Designing a minibinder against ribosomal protein L7ae

An arginine stood on one of the target's helices, offering a positive charge at its tip and a long stalk to pack against. Around it lay a leucine, some small residues and a loop aspartate. This was the binding site on 50S ribosomal protein L7ae from Tumebacillus.

The target sequence was: MNDGRIYNLLGLAMRAGALTAGNDACMSSVRSGKAALAVIASDTGGNAKKKYADKCKHYGVPLVELGTKDSLGHAVGKAQNAILVLTDRGFAHRILQLTGENIGGEAH

The starting binder, 75 residues long, was: SDEELDDLAWELYAVEYARSRAARRFQDFLQNGAPEVSAEEARRRVRDYLRDQRQFRRELRDVLRRIEEALERSQ

Backbone model:
């Protein structure tokens, strides 16, 4: 059942206006300092993962890998979506907390 | 259990926070955005807001019910 809680928070964040979807909008949020957390689908291509990992590290944005393009897409009302950005620190903090519980290790 | 109640308390807080944030964004739209868009777009924004507010209310009722049930179990 691992993360109905995380997907619920993503849906809440979307309806609260605290979630950005799509490659260009997410990258802009990371560069501008608006991004509190980036979420990338596990089945995203390696080049895209490296791009976001490098940019998030450079701009000090936490990045988590979870779900699939399908599951992240459903959370935002799309068929698929590879990348999401939380622009609210409260949602970001709770999601990071939950990812740490599920992995059993430290969040990155 | 205490862990169950803690998770439910976080869920309640998250729903209320999301609802409040959506309301503030809609208020800002009414004050600053609505004059800048077509009447059709403004009506769409109102319908979307109302739909989302109804969903928040259902979610609030559900989490409150679950909290009450958990409290009754703990007496």
């Amino acid at each position: 059942m691992n993360d109905g809680r995380i997907y619920n928070l993503l849906g809440l964040a979307m309806r609260a206006g605290a979630l950005t979807a799509g490659n260009d909008a997410c990258m802009s949020s990371v560069r501008s300092g608006k991004a509190a957390l980036a979420v990338i689908a596990s089945d995203t291509g390696g080049n895209a993962k490296k791009k976001y990992a490098d940019k998030c590290k450079h701009y000090g944005v936490p990045l988590v890998e979870l779900g699939t393009k399908d599951s992240l897409g459903h959370a935002v009302g799309k068929a698929q979506n590879a990348i999401l950005v939380l622009t609210d620190r409260g949602f970001a903090h709770r999601i990071l907390q939950l990812t740490g519980e599920n992995i059993g290790g430290e969040a990155h | 259990s205490d862990e169950e109640l803690d998770d439910l308390a976080w869920e309640l807080y998250a729903v209320e926070y999301a609802r409040s944030r959506a309301a503030r964004r809609f208020q800002d739209f009414l004050q600053n955005g609505a004059p800048e868009v077509s009447a059709e777009e403004a009506r769409r924004r109102v319908r979307d807001y109302l739909r989302d507010q109804r969903q928040f209310r259902r979610e609030l009722r559900d989490v409150l019910r679950r909290i009450e049930e958990a409290l009754e179990r703990s007496q």

All the complexes were modelled, so both structures and binding outcomes are predictions, not measurements.

The binder met the site with two helices. The first ran past target Leu12, Ala16, Asp88 and Phe91, and the second faced that arginine, Arg15. Each mutant was made from, and compared with, the best design so far, which I will call the working design.

The first mutant changed binder Glu11 to Arg, Arg25 to Lys and Phe56 to Met. Glu11 had grazed target Asn8, Arg25 had rested on Gly17, and Phe56 had packed against Leu12 and Arg15. The result was a large predicted loss, with no reliable pose. Losing the aromatic ring may have mattered, but the edits could not be separated.

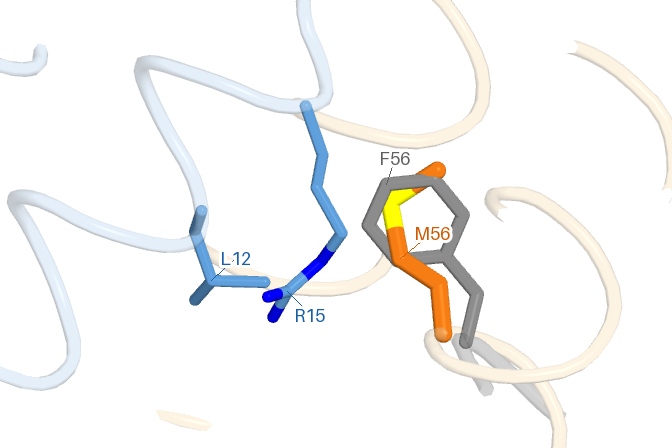
Phe56 to Met near target Leu12 and Arg15, with the old side chain gray, the new one orange and target residues blue. The close-ups each come from a single predicted structure, whose polar contacts are dashed; only those that persist from model to model count as bonds in the text.

Next came Asp52 to Asn, on the binder's second helix, where the aspartate lay against target Arg15. Predicted binding was essentially unchanged. The asparagine kept that packing and added a hydrogen bond to the Arg15 backbone, so the negative charge seemed dispensable. The edit was not kept.

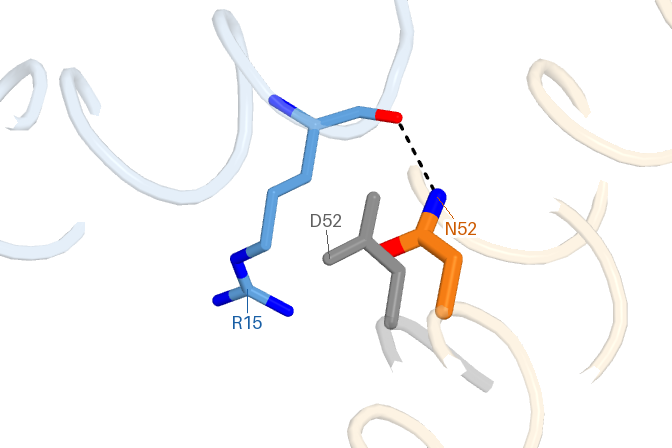
Asp52 to Asn beside target Arg15.

Then binder Arg21, on the first helix, went to Glu. The arginine had formed a salt bridge with target Asp88, hydrogen-bonded to the Ala16 backbone and packed on Ala16 and Ala18. This brought a predicted loss. The binder had no dependable placement, perhaps because an acid now faced an acid.

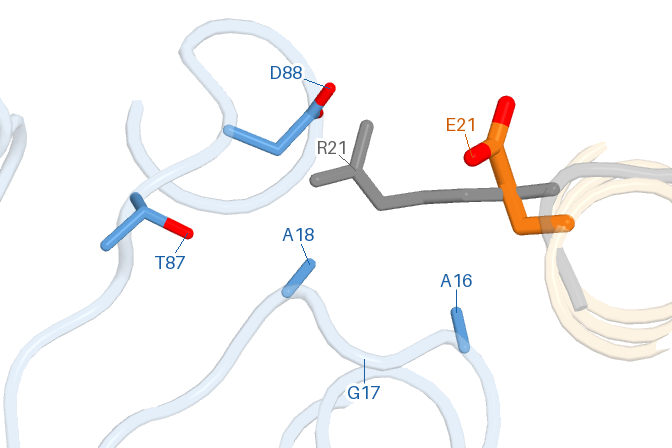
Arg21 to Glu near target Ala16, Ala18 and Asp88.

Arg21 to Gln replaced the same arginine, and its links to target Ala16, Ala18 and Asp88, with a neutral amide. It too was a predicted loss without a settled pose. Repulsion therefore could not be the whole story. Glutamine may have given up the arginine's contacts while offering little in return.

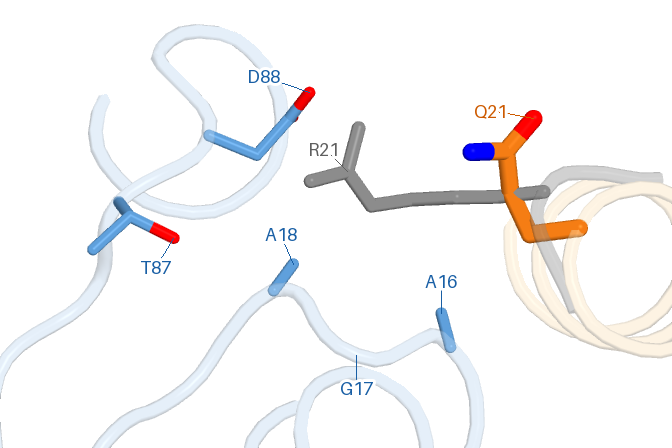
Arg21 to Gln near target Ala16, Ala18 and Asp88.

Another mutant combined binder Tyr17 to Ser, Arg21 to Asp and Gln55 to Tyr. Tyr17 had hydrogen-bonded to target Asp88 and packed against it and Phe91, Arg21 had also held Asp88, and Gln55 had leaned on Arg15. A large predicted loss followed, and the pose was uncertain. Stripping Asp88 of these partners while placing an acid nearby was a plausible cause.

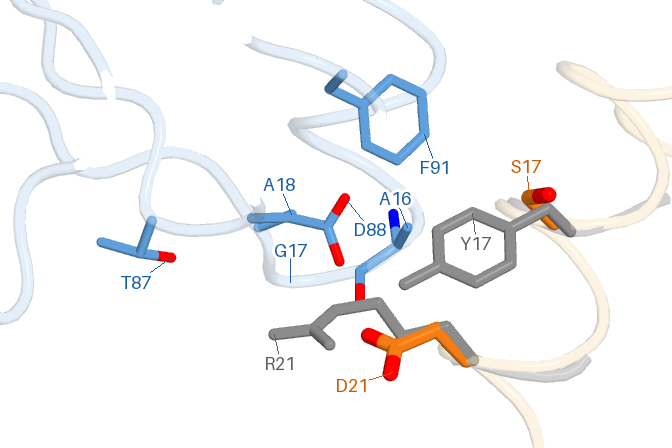
Arg21 to Asp and Tyr17 to Ser, laid onto the working design's pose near target Ala16, Asp88 and Phe91.

The next set was binder Trp10 to Ala, Tyr13 to Ala and Arg21 to Val. Trp10 had packed on target Arg94, Tyr13 had no lasting contact, and Arg21 still spanned Ala16, Ala18 and Asp88. This was a large predicted gain, and it became the working design.

Val21 packed on target Ala16 and Phe91, while Ala10 only brushed Arg94. Elsewhere, binder Tyr17 reached Gly90, Arg25 hydrogen-bonded to the Gly17 backbone and Phe56 reached Ala16, although Asp52 drew away from Arg15. A compact hydrophobic side chain may have suited this patch better than the polar ones, letting the helix settle. But the loss of the bulky aromatics could also have helped, so valine could not take sole credit.

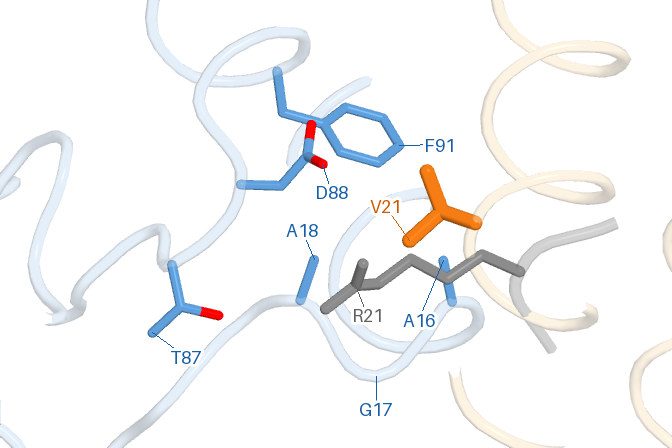
Arg21 to Val among target Ala16, Asp88 and Phe91.

From there, binder Val15 went to Gly, Val21 to His and Phe56 to Leu. Val15 had touched target Leu12, Val21 had covered Ala16 and Phe91, and Phe56 had lain across Leu12, Arg15 and Ala16. The mutant showed a large predicted loss and could not be placed with confidence. Every edit disturbed hydrophobic packing, and glycine may also have weakened the helix.

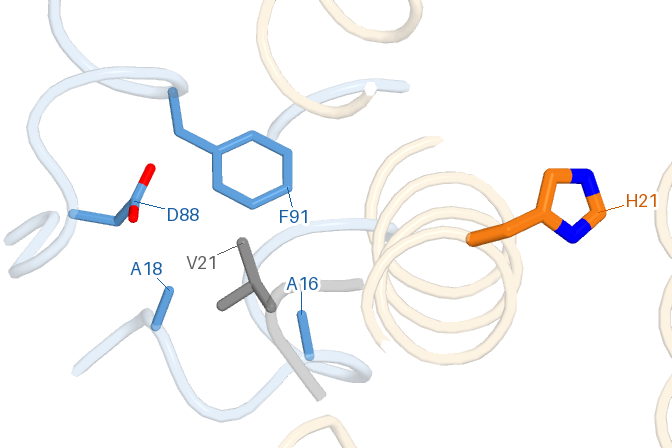
Val21 to His, laid onto the working design's pose near target Ala16, Asp88 and Phe91.

Staying on the first helix, a mutant carried Ala14 to Lys, Tyr17 to Ala and Arg24 to Trp. Ala14 had skimmed target Leu9 and Leu12, Tyr17 had engaged Asp88, Gly90 and Phe91, and Arg24 had a salt bridge to Asp88. The predicted loss was large, with no trustworthy pose. Asp88 had probably lost its polar partners, and lysine may have crowded the leucines.

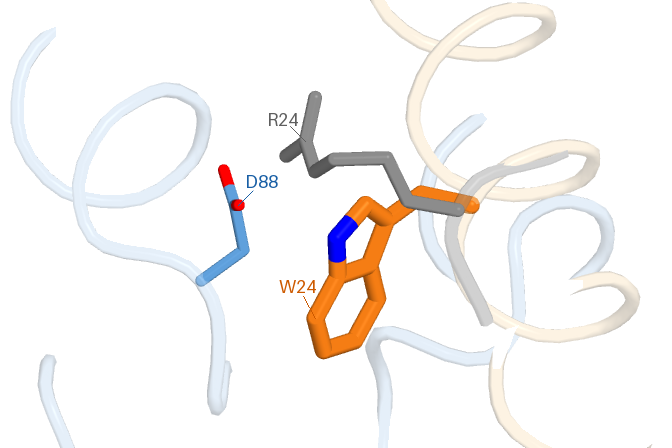
Arg24 to Trp, laid onto the working design's pose beside target Asp88.

Binder Ala18 to Arg was tried alone, at a position that packed against target Leu12. It gave a large predicted loss. No clear pose emerged, which suggested that a long, charged side chain did not fit where a methyl group had met the target's helix.

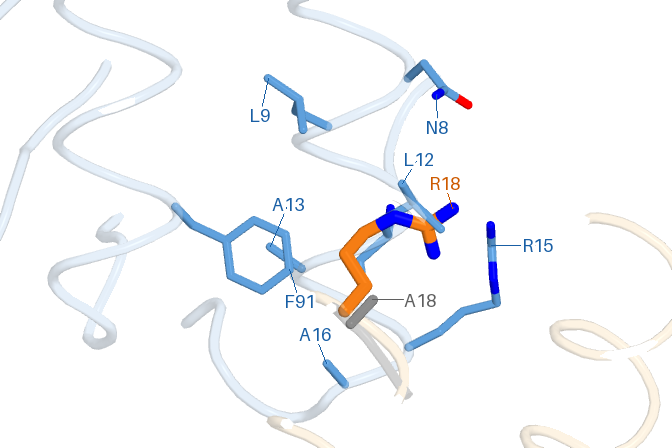
Ala18 to Arg, laid onto the working design's pose near target Leu9, Leu12, Ala16 and Phe91.

Ala18 to Arg appeared again with Val15 to Asn and Val21 to Met. Binder positions 15 and 18 had both touched target Leu12, and Val21 had touched Ala16 and Phe91. Here too the predicted loss was large and the pose unresolved. Since Arg18 alone had done as much, this said little about its companions.

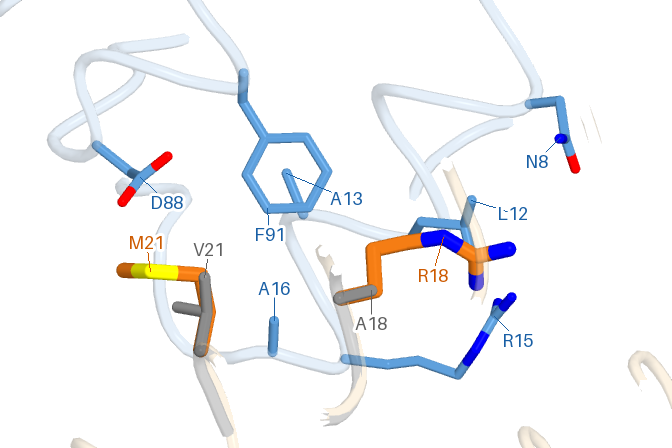
Val21 to Met and Ala18 to Arg, laid onto the working design's pose near target Leu12, Ala16 and Phe91.

Then came binder Asp7 to Met, Val15 to Leu and Arg25 to Ser. Asp7 had paired with target Arg5, Val15 had packed on Leu12, and Arg25 had held the Gly17 backbone. The outcome was a predicted loss. Leu15 still reached Leu12, but Met7 made no lasting contact, Ser25 only grazed Ala16, and binder Phe56 slipped off Ala16. The missing polar anchors seemed the likeliest explanation.

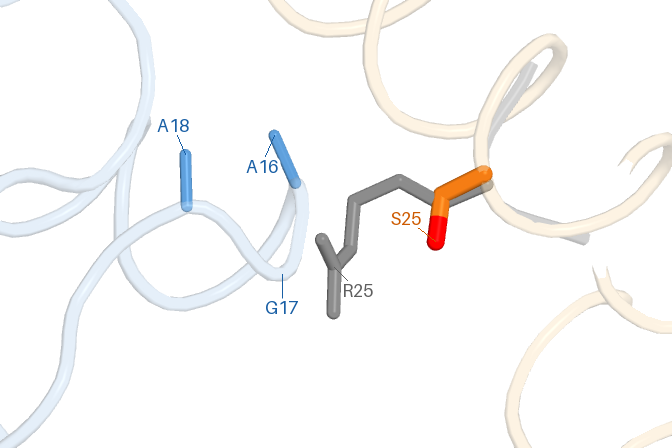
Arg25 to Ser near target Ala16, Gly17 and Ala18.

The following mutant took binder Val15 to Phe, Gln55 to Glu and Glu59 to Trp. Val15 had sat on target Leu12, Gln55 had rested on Arg15, and Glu59 had a salt bridge to Arg15. Together they produced a predicted loss. Glu55 formed its own salt bridge to Arg15, but Phe15 hardly met Leu12 and Trp59 only brushed Asn8 and Leu12. The big rings apparently failed to replace the contacts they displaced.

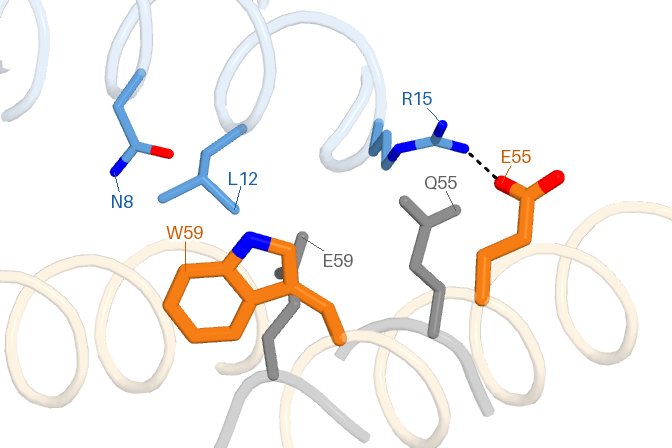
Glu59 to Trp and Gln55 to Glu near target Asn8, Leu12 and Arg15.

Binder Asp52, by now only just touching target Arg15, was changed to Val. This was a predicted gain, and it became the working design. Valine touched Arg15 just as lightly, and binder Gln55 lost its packing there, so the contacts did not explain the improvement.

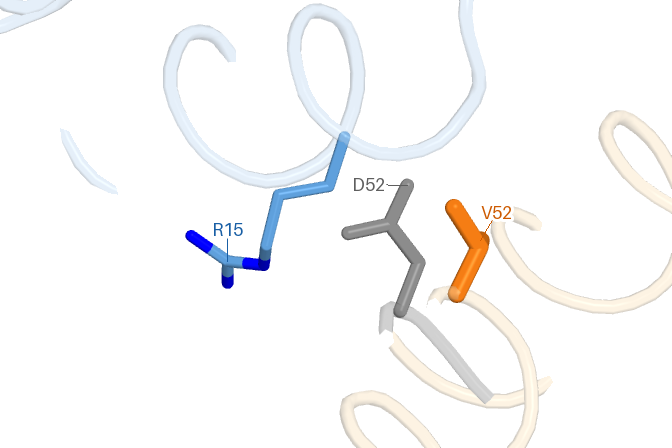
Asp52 to Val beside target Arg15.

Next, binder Arg25 went to Ala, Val52 to Thr and Phe56 to Ser. Arg25 had bound target Gly17, Val52 had grazed Arg15, and Phe56 had covered Leu12, Arg15 and Ala16. A large predicted loss resulted. Thr52 kept the light touch, but Ala25 and Ser56 made no steady contact. Losing the backbone hydrogen bond, the aromatic packing or both probably accounted for it.

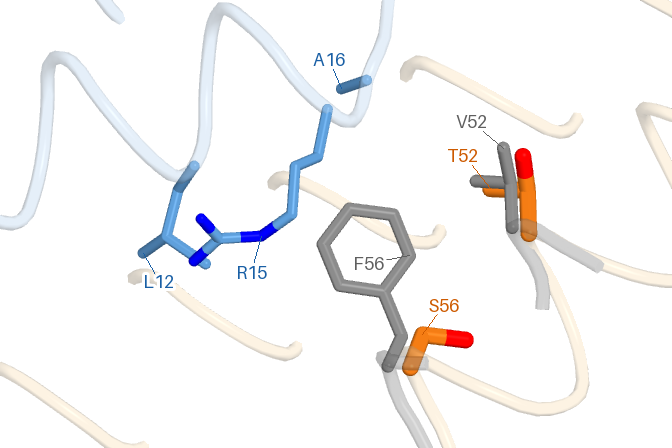
Phe56 to Ser and Val52 to Thr near target Leu12, Arg15 and Ala16.

Binder Ala18 to Met put a long, uncharged side chain where alanine had packed on target Leu12. The predicted loss was large, and no convincing pose was found. With arginine and methionine faring alike, size looked like the problem: the helices probably lay too close for either.

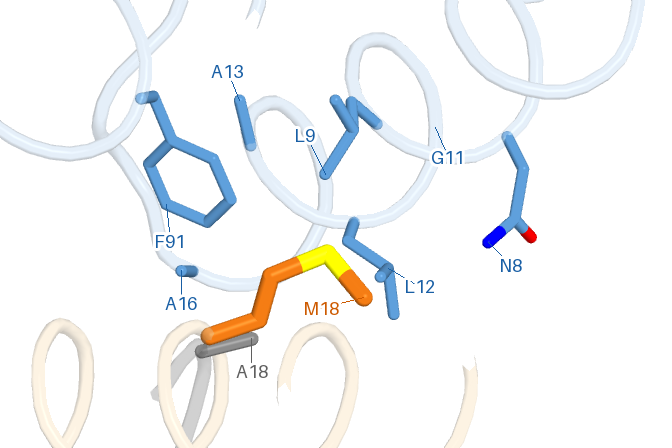
Ala18 to Met, laid onto the working design's pose near target Leu9, Leu12, Ala16 and Phe91.

On the second helix, a mutant combined Asp48 to Arg, Gln55 to Glu and Val63 to Ala. Asp48 and Val63 had no steady target contact, and Gln55 only skimmed target Arg15. They brought a predicted gain and were carried forward. Arg48 hydrogen-bonded to the backbone of target Met14, Glu55 formed a salt bridge with Arg15, and Ala63 stayed clear. Either new bond might have helped. Unlike the earlier Glu55 mutant, this one retained Glu59, so the acids could share Arg15.

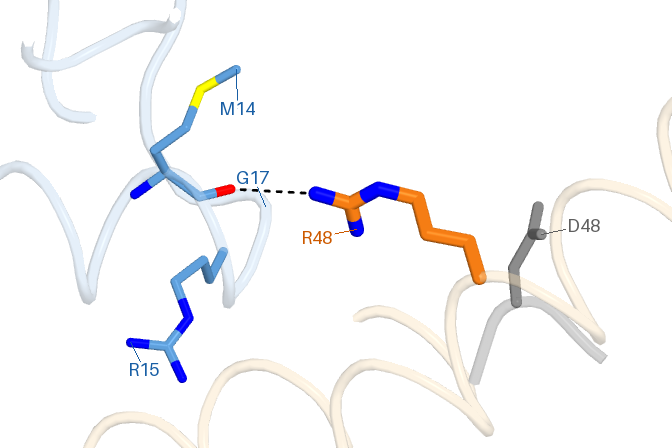
Asp48 to Arg near target Met14, Arg15 and Gly17.

Binder Ala39 to Arg altered a second-helix position that had no regular contact with the target. The prediction showed neither gain nor loss. The arginine made no contact either, presumably being too far away, and was not kept.

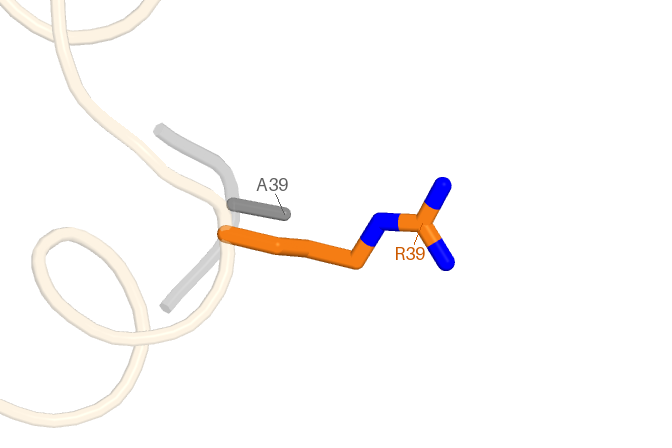
Ala39 to Arg, with no target residue close enough to be drawn.

The best design overall was therefore the one that had introduced Arg48. It carried Trp10 to Ala, Tyr13 to Ala, Arg21 to Val, Asp48 to Arg, Asp52 to Val, Gln55 to Glu and Val63 to Ala. It showed a large predicted gain over the start, with a confidently modelled interface.

Its sequence was: SDEELDDLAAELAAVEYARSVAARRFQDFLQNGAPEVSAEEARRRVRRYLRVQREFRRELRDALRRIEEALERSQ

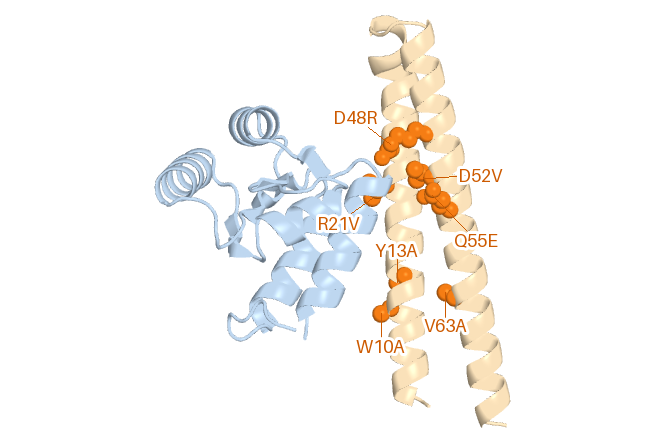
The final complex, with the target pale blue, the binder pale orange and side chains that differ from the start as orange spheres.

So what did this target want? The predictions favored a close hydrophobic fit over target Leu12, Ala16 and Phe91, supplied by a small alanine at binder position 18, a compact valine at 21, Ala22 and an aromatic ring at 56. Around that patch they favored matched polar partners: binder Tyr17 and Arg24 for target Asp88, Glu55 and Glu59 for Arg15, Asp7 for Arg5, and the long arginines at 25 and 48 for the backbone of Gly17 and Met14. Most of these were tested only in combination, and valine was preferred at 52 for no visible reason.

The clearest things to avoid were bulk at binder position 18 and glutamate or glutamine at 21. Mutants that gave up Tyr17, Arg25 or Phe56 also showed predicted losses every time, though always alongside other edits.